# Side-chain substitutions in a minibinder against a class IV adenylate cyclase

The target is a class IV adenylate cyclase from Bacteroidota, possibly one domain of a larger protein. The binding site spans helices, strands and loops, and is met by two helices of a 75-residue minibinder. All structures and binding changes described here are predictions of a computational model, not experimental observations.

Target sequence: MQEIEVKILEIDRDEIEKKLLALGAEKYFEGEMRAVYYDAADGHIHQQGDALRLRKEGSKTVLTYKRAISRQGAKIMEECETEVASMENMQQILSLLGFKPLKETRKFRTSYLLEGCSVVIDEYTGALAHIPPFIEVEATELGRMQAVVKRLGYTPEACKSWSTYELVQHYQKN

Starting binder sequence: MKEEKIKKLKELRKQLVEVMMAFSNLMLLVLWYMHEEGASDEEIEEVQNIFEEIKSELNEIDNYLFDKIIELENQ

Folding the sequences together gives this model.
Amino acid sequence: MQEIEVKILEIDRDEIEKKLLALGAEKYFEGEMRAVYYDAADGHIHQQGDALRLRKEGSKTVLTYKRAISRQGAKIMEECETEVASMENMQQILSLLGFKPLKETRKFRTSYLLEGCSVVIDEYTGALAHIPPFIEVEATELGRMQAVVKRLGYTPEACKSWSTYELVQHYQKN
Amino acid sequence: MKEEKIKKLKELRKQLVEVMMAFSNLMLLVLWYMHEEGASDEEIEEVQNIFEEIKSELNEIDNYLFDKIIELENQ
Repeated sequence: MQEIEVKILEIDRDEIEKKLLALGAEKYFEGEMRAVYYDAADGHIHQQGDALRLRKEGSKTVLTYKRAISRQGAKIMEECETEVASMENMQQILSLLGFKPLKETRKFRTSYLLEGCSVVIDEYTGALAHIPPFIEVEATELGRMQAVVKRLGYTPEACKSWSTYELVQHYQKN
Repeated sequence: MKEEKIKKLKELRKQLVEVMMAFSNLMLLVLWYMHEEGASDEEIEEVQNIFEEIKSELNEIDNYLFDKIIELENQ
């Protein structure tokens, strides 16, 4: 088992935070996250299934390249990332190299550690503000994830194993 | 017309995303059941990898549909 992440949708932030604190969870991050995704003029990064992202995470700015690797028909995602000192300067560097911003996401994240799991509360703002608050539970072992989910009062049916793209699609159906 | 073909392709992509989302939820339920029934971590990881391989193939179908939209938009 590598890593498992589930989303639980349409939560009440105050209720969940109160429950997390009552269970002894330790907050380790709270702040705005602003991500800008880039591609070359010909769109080849997206076409390859890759992603180039510059994300401000509170006081940190991180440049990430997510690389899709095909291996015997399977797609595996590799990440290469590093901190950069200035979001503004990195944006200018990307522009001078010929990359263009495609989309920007903004969310407020509050992160907790509970019983070896990461439990984060995400609240989108800006263009995605119509998405209700949700939590993510991330664990390296399924049993730990299940225990935390149950202690938060949820069942397996409430858990969604969706990417951000799939989450966005769910809330933009006509 | 070209616009009608593009609209159809976009609708097919929406349906494909819905399939992939349902497939991911099924994976989670299967893995949850396996763990409750005492499957080892290795058995669970093996099944998870099979699900992920299948989802990757579904994504390649989505890429094909996207490429067709781009071809039409460039005509």

Initially, the binder's first helix lies along the target's 142–170 region, while its second reaches target H46, K75 and L142. Each candidate is made from, and compared with, the current lead, beginning with this design. Substitutions always refer to the binder.

## 1. H35Q/I70F

Binder H35 rests against target L142, G143 and Q146 and hydrogen-bonds to Q146, while I70 has no regular partner. The modelled interaction is essentially unchanged, so the starting design remains the lead. Q35 keeps the same neighbours without the hydrogen bond, and F70 only grazes target D42. That bond seems dispensable.

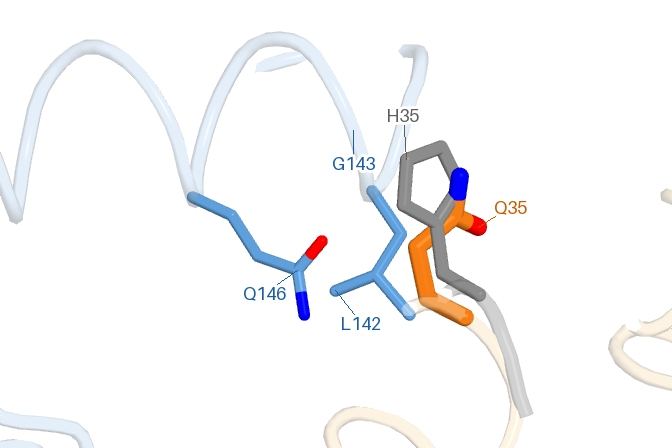
H35Q beside target L142, G143 and Q146, with the old side chain gray, the new one orange and target residues blue. Here and below, any dashes link polar atoms that lie close in one sampled model; the text follows the consensus of the predictions, so the two can differ.

## 2. N63Q

Binder N63 makes only glancing contact with target K75. Lengthening it leaves the modelled interaction about the same, and the substitution is not kept. Q63 brushes target H46 and Q47. Elsewhere, binder K14 gains a hydrogen bond to target N174 and binder F66 loses target H46, changes that may offset each other.

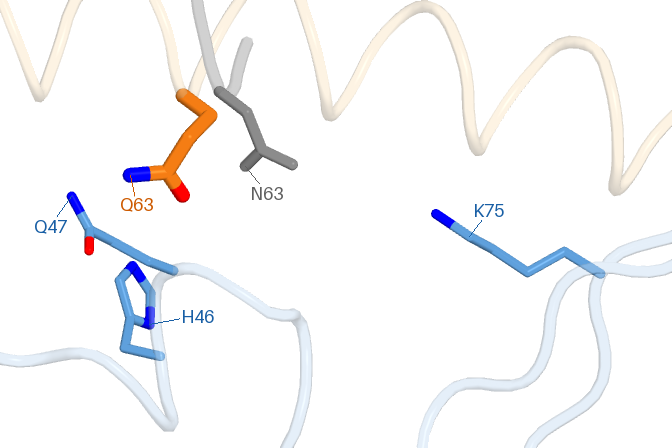
N63Q with target H46, Q47 and K75.

## 3. N25E/S56V

Binder N25 lies against target K160 and W162 and hydrogen-bonds to W162. Binder S56 meets target A74 and K75, bonding to the K75 backbone. The modelled interaction gets weaker, and the pair is rejected. The model cannot place this binder reliably, so new contacts cannot be read. Both substitutions remove a hydrogen-bond donor, a plausible cost, but their effects are not separated.

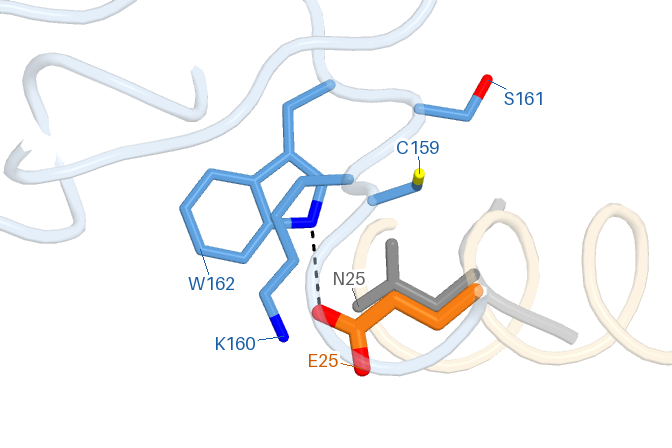
N25E with target C159, K160, S161 and W162.

## 4. L29M/E60H

Binder L29 contacts target P156, and E60 skims target G73. There is no appreciable change in the modelled interaction, and the lead stands. M29 makes no lasting contact, while H60 just reaches target K75. A new hydrogen bond from binder N49 to target Q2 may compensate for binder W32 and E36 both losing target K150.

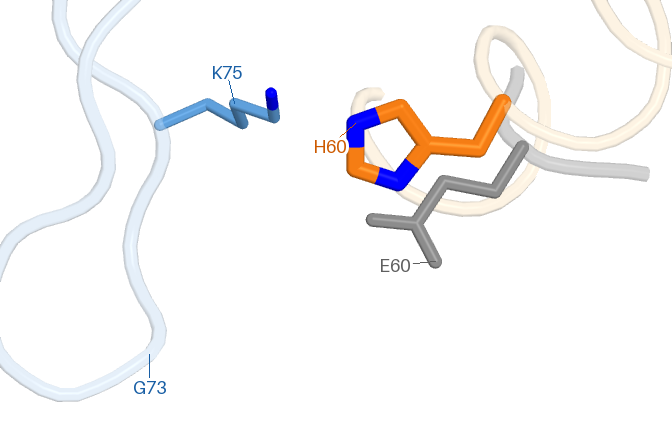
E60H with target G73 and K75.

## 5. S56Y/D67Y

Binder S56 holds its hydrogen bond to the target K75 backbone, and D67 sits at the fringe of target Q47. With both tyrosines, the modelled interaction stays level, and neither is adopted. Y56 leans on target A68 instead, and Y67 on target Q47. Added aromatic contact may balance the lost bond, which is evidently not essential in the model.

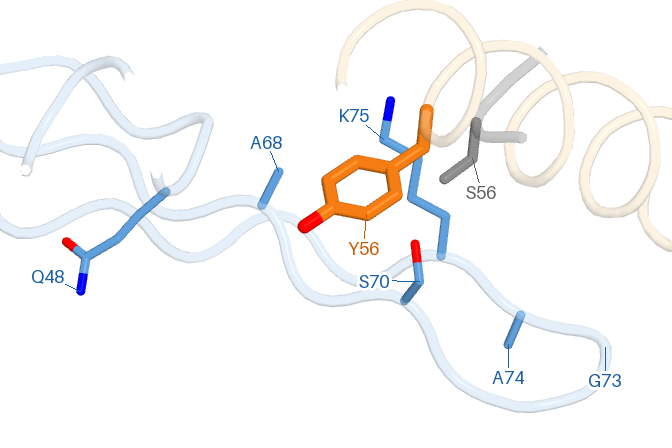
S56Y with target A68, A74, K75 and nearby residues.

## 6. L28W/L29K

Binder L28 touches target V6 and C159, and L29 touches target P156. The modelled interaction holds steady, leaving the lead in place. W28 spreads across target I4, V6, L142, M145 and C159 and hydrogen-bonds to the P156 backbone. However, K29 has no stable partner, and binder W32 loses target M145. These losses may cancel any benefit from the larger ring.

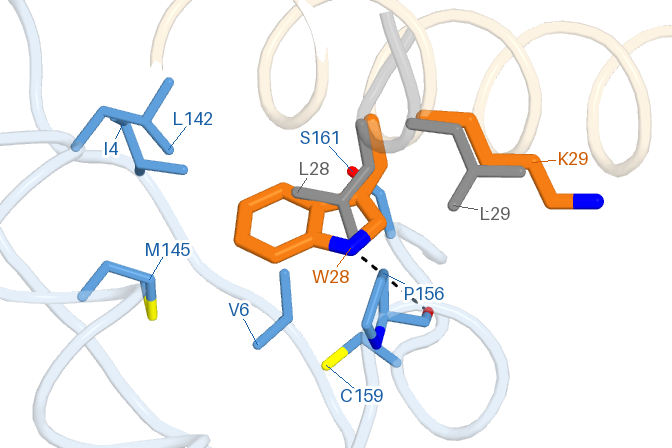
L28W/L29K with target I4, V6, L142, M145, P156, C159 and S161.

## 7. M21Q/D67N

Binder M21 sits against target W162, E166 and H170, while D67 lightly contacts target Q47. The modelled interaction gets stronger, and this candidate becomes the current lead.

Q21 gives up target H170 but stays against W162 and E166. It hydrogen-bonds to the E166 backbone, and its own backbone bonds to W162. Binder V17 and M20 also gain contact with target E166, whereas N67 remains marginal near target H46 and Q47. Glutamine offers methionine's reach with a polar tip, which may suit this spot, although removing the charge at 67 could also contribute.

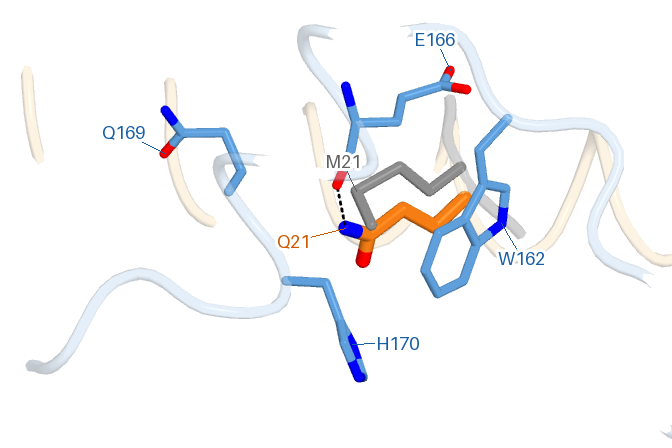
M21Q with target W162, E166, Q169 and H170.

## 8. S24Y/L29F

Binder S24 nestles against target S161 and hydrogen-bonds to its backbone, and L29 rests on target P156. The two rings make the modelled interaction weaker and are discarded. Y24 extends to target W162 and E166 but lacks the hydrogen bond, and F29 adds target E157. Binder V17 and M20 lose target E166, and binder I44 loses target L142, suggesting that the extra bulk disturbs the fit.

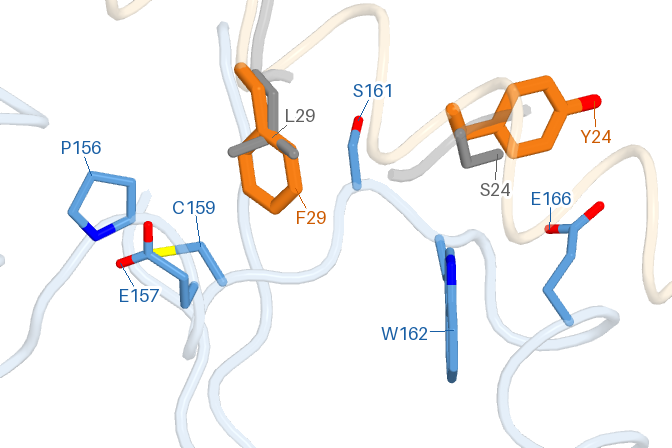
S24Y/L29F with target P156, E157, C159, S161, W162 and E166.

## 9. E60D/N63Q

In the current lead, binder E60 only brushes target K75, and N63 has no consistent contact. A stronger modelled interaction results, and both substitutions are carried forward.

D60 forms a salt bridge with target K75, and Q63 hydrogen-bonds to the backbone of target H46 and Q47. Binder N67 and I70 also engage target Q47. The shorter acid may position its charge better. N63Q alone was neutral in candidate 2, but on an earlier lead, so the gain cannot be assigned to E60D alone.

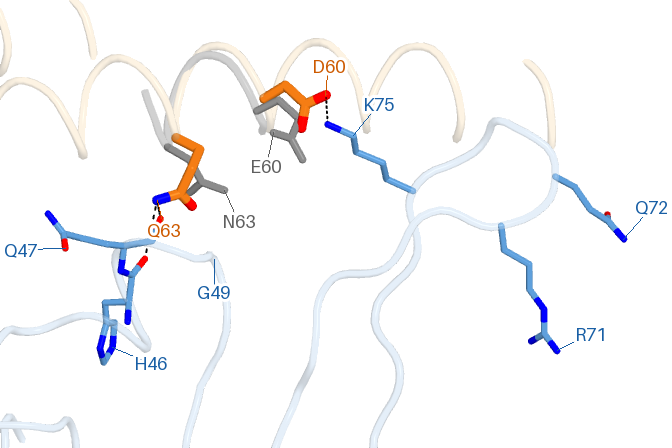
E60D/N63Q with target H46, Q47, K75 and nearby residues.

## 10. E36D/D60R

Binder E36 and D60 form salt bridges with target K150 and K75, respectively. The modelled interaction weakens, so the lead is retained. D36 hydrogen-bonds to target Q146 instead, the binder W32 backbone loses its bond to that residue, and R60 finds no regular partner. Aspartate is probably too short to reach target K150, and arginine would be repelled by target K75. Either could account for the decline.

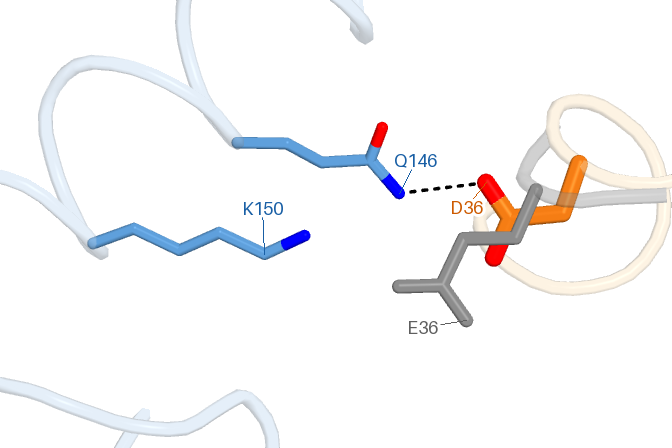
E36D with target Q146 and K150.

## 11. L28V

Binder L28 lies against target V6 and C159. Trimming it to valine strengthens the modelled interaction, giving a new lead. V28 keeps target V6 and trades C159 for S161, while binder W32 loses target M145. This single substitution owns the gain, but the contacts do not clearly explain it. Since tryptophan was tolerated in candidate 6, simple overcrowding is an unlikely explanation.

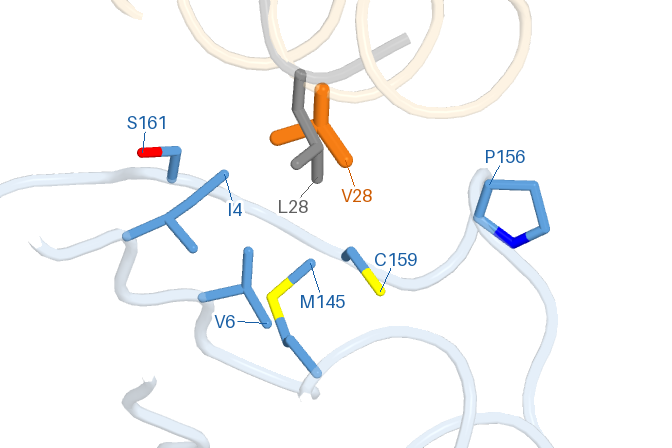
L28V with target I4, V6, M145, P156, C159 and S161.

## 12. M20L/E45Q/N59E

Binder M20 grazes target E166, E45 contacts target M1, and N59 has no persistent partner. Together the substitutions make the modelled interaction stronger, and all three enter the lead.

L20 settles against target E166, and Q45 hydrogen-bonds to both the backbone and side chain of target Q2. The amide, which can donate as well as accept, plausibly suits this terminal segment. E59 lies near target E166 and binder D41 near target E141, both potentially repulsive pairings, so not every substitution need be helpful.

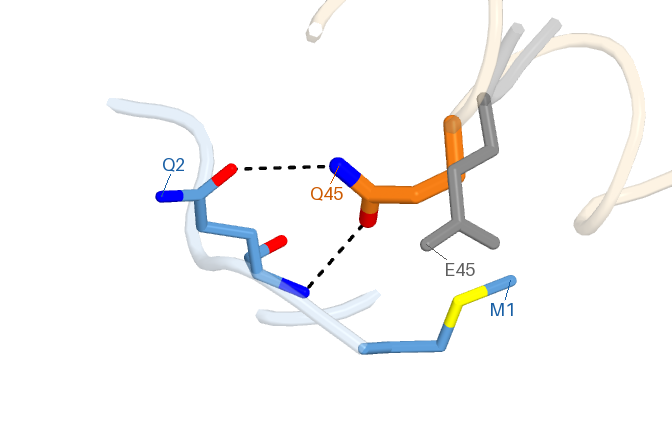
E45Q with target M1 and Q2.

## 13. R13K/F66Y

Binder R13 hydrogen-bonds to target Y165, and F66 lies against target H46. The modelled interaction shows little change, and the pair is set aside. K13 preserves the hydrogen bond, while Y66 keeps target H46 and adds Q47. These conservative replacements appear to do much the same jobs as the originals.

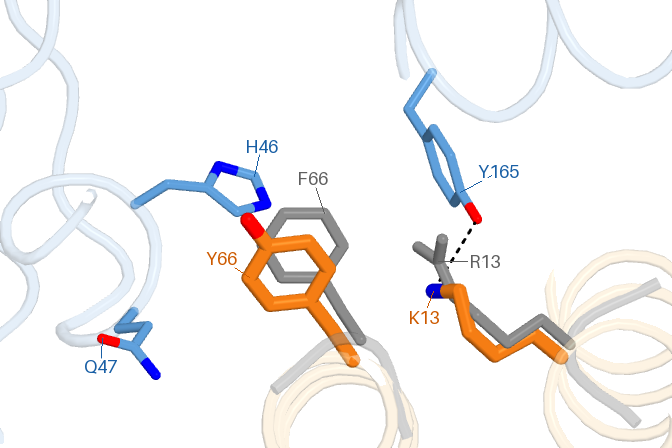
R13K/F66Y with target H46, Q47 and Y165.

## 14. F66Y

Here only binder F66, the partner of target H46, is replaced. The modelled interaction is comparable to that of the lead, which keeps phenylalanine. Y66 contacts the same histidine, so the hydroxyl seems to add little. With candidate 13, this suggests R13K is also near neutral.

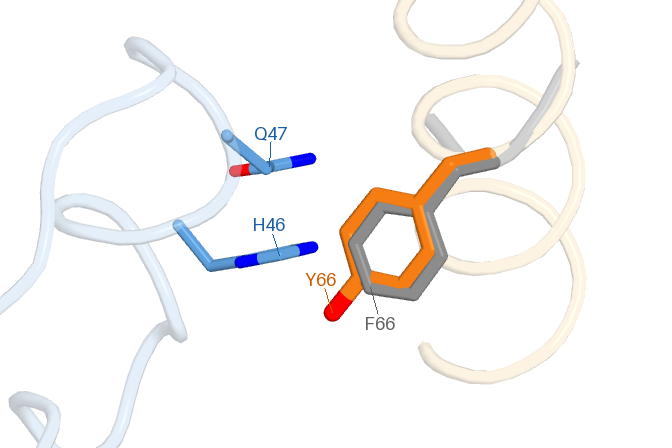
F66Y with target H46 and Q47.

## 15. H35Q/Q48Y/I70F

Binder H35 contacts target L142 and G143, binder Q48 hydrogen-bonds to the target E3 backbone, and I70 skims target Q47. No clear shift in the modelled interaction follows, and the lead stays. Q35 adds target Q146, and F70 covers target D42, G43 and Q47, but Y48 only brushes target E3. The added surface may offset the lost hydrogen bond.

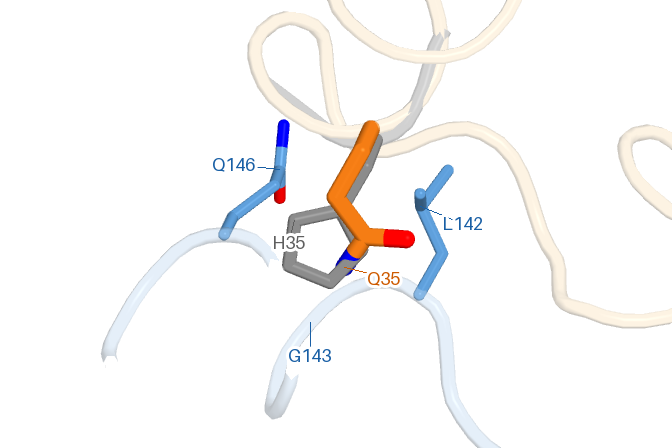
H35Q with target L142, G143 and Q146.

## 16. Q48A/D62L

Binder Q48 bonds to the target E3 backbone, and D62 lies at the edge of target Y165. This candidate's modelled interaction is weaker, and it is dropped. L62 gains closer contact with target Y165, but A48 has no steady partner. Binder Q45 fits less closely against target Q2, and binder L20 loses target E166. Alanine may leave the terminal segment unsupported in a way tyrosine did not, though D62L could share the blame.

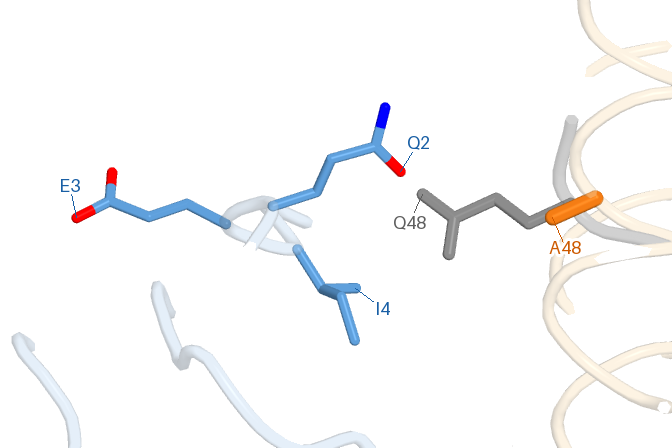
Q48A with target Q2, E3 and I4.

## 17. D41H

Binder D41 sits near target E141, another acid. The modelled interaction comes out about equal, and the substitution is not retained. H41 removes the charge conflict and contacts target M1, but binder Q45 loses its side-chain hydrogen bond and close fit with target Q2. The gain and loss plausibly cancel.

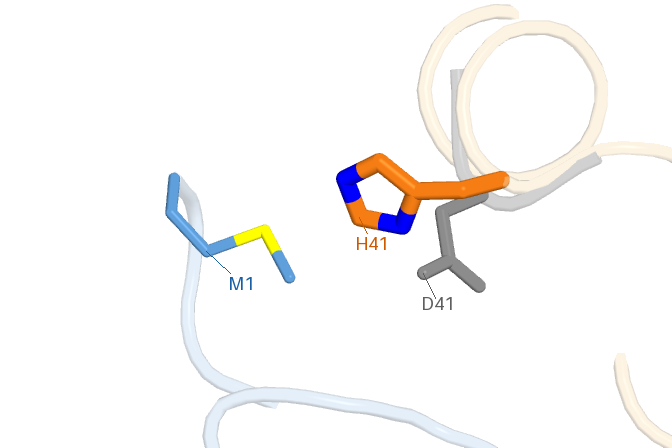
D41H with target M1.

## Final design and what the predictions favor

Candidate 12 is the best design overall, carrying M20L/M21Q/L28V/E45Q/N59E/E60D/N63Q/D67N. Its modelled interaction is far stronger than that of the starting design, and its interface is predicted with confidence.

Final binder sequence: MKEEKIKKLKELRKQLVEVLQAFSNLMVLVLWYMHEEGASDEEIQEVQNIFEEIKSELEDIDQYLFNKIIELENQ

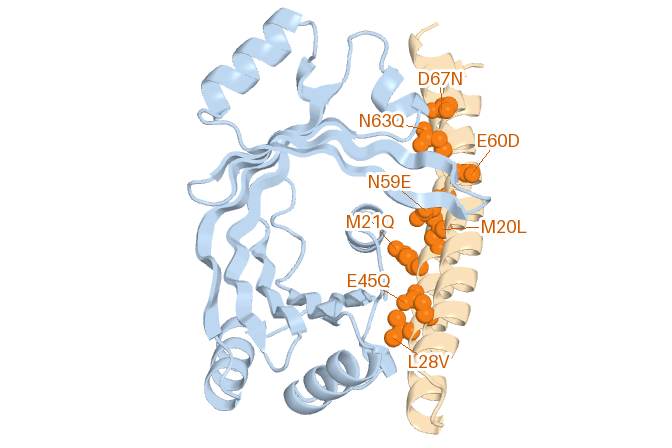
The final complex, with the target pale blue, the binder pale orange and side chains that differ from the start as orange spheres.

On the binder's first helix, the predictions favor hydrophobic contact combined with well-placed polar groups. Binder V17 and L20 lie against target E166, V28 against target V6 and S161, and W32 across target Q146, V149, K150 and P156. Binder Q21, S24 and N25 supply hydrogen bonds around target S161, W162 and E166. Valine at 28 is the only improvement isolated to one substitution, while positions 17 and 32 were never varied.

Salt bridges from glutamate at binder 36 to target K150 and aspartate at binder 60 to target K75 also feature in the favored design. On the second helix, amides at 45 and 48 bond to target Q2 and E3, and those at 63 and 67 to the backbone of target H46 and Q47. Position 66 accepts either phenylalanine or tyrosine, and position 13 either arginine or lysine.

The predictions disfavor aromatic bulk at 24 and 29 together, shortening 36 while reversing the charge at 60, and the pairs N25E/S56V and Q48A/D62L. Larger side chains often add contacts without a predicted benefit, so any new contact should be weighed against those it displaces.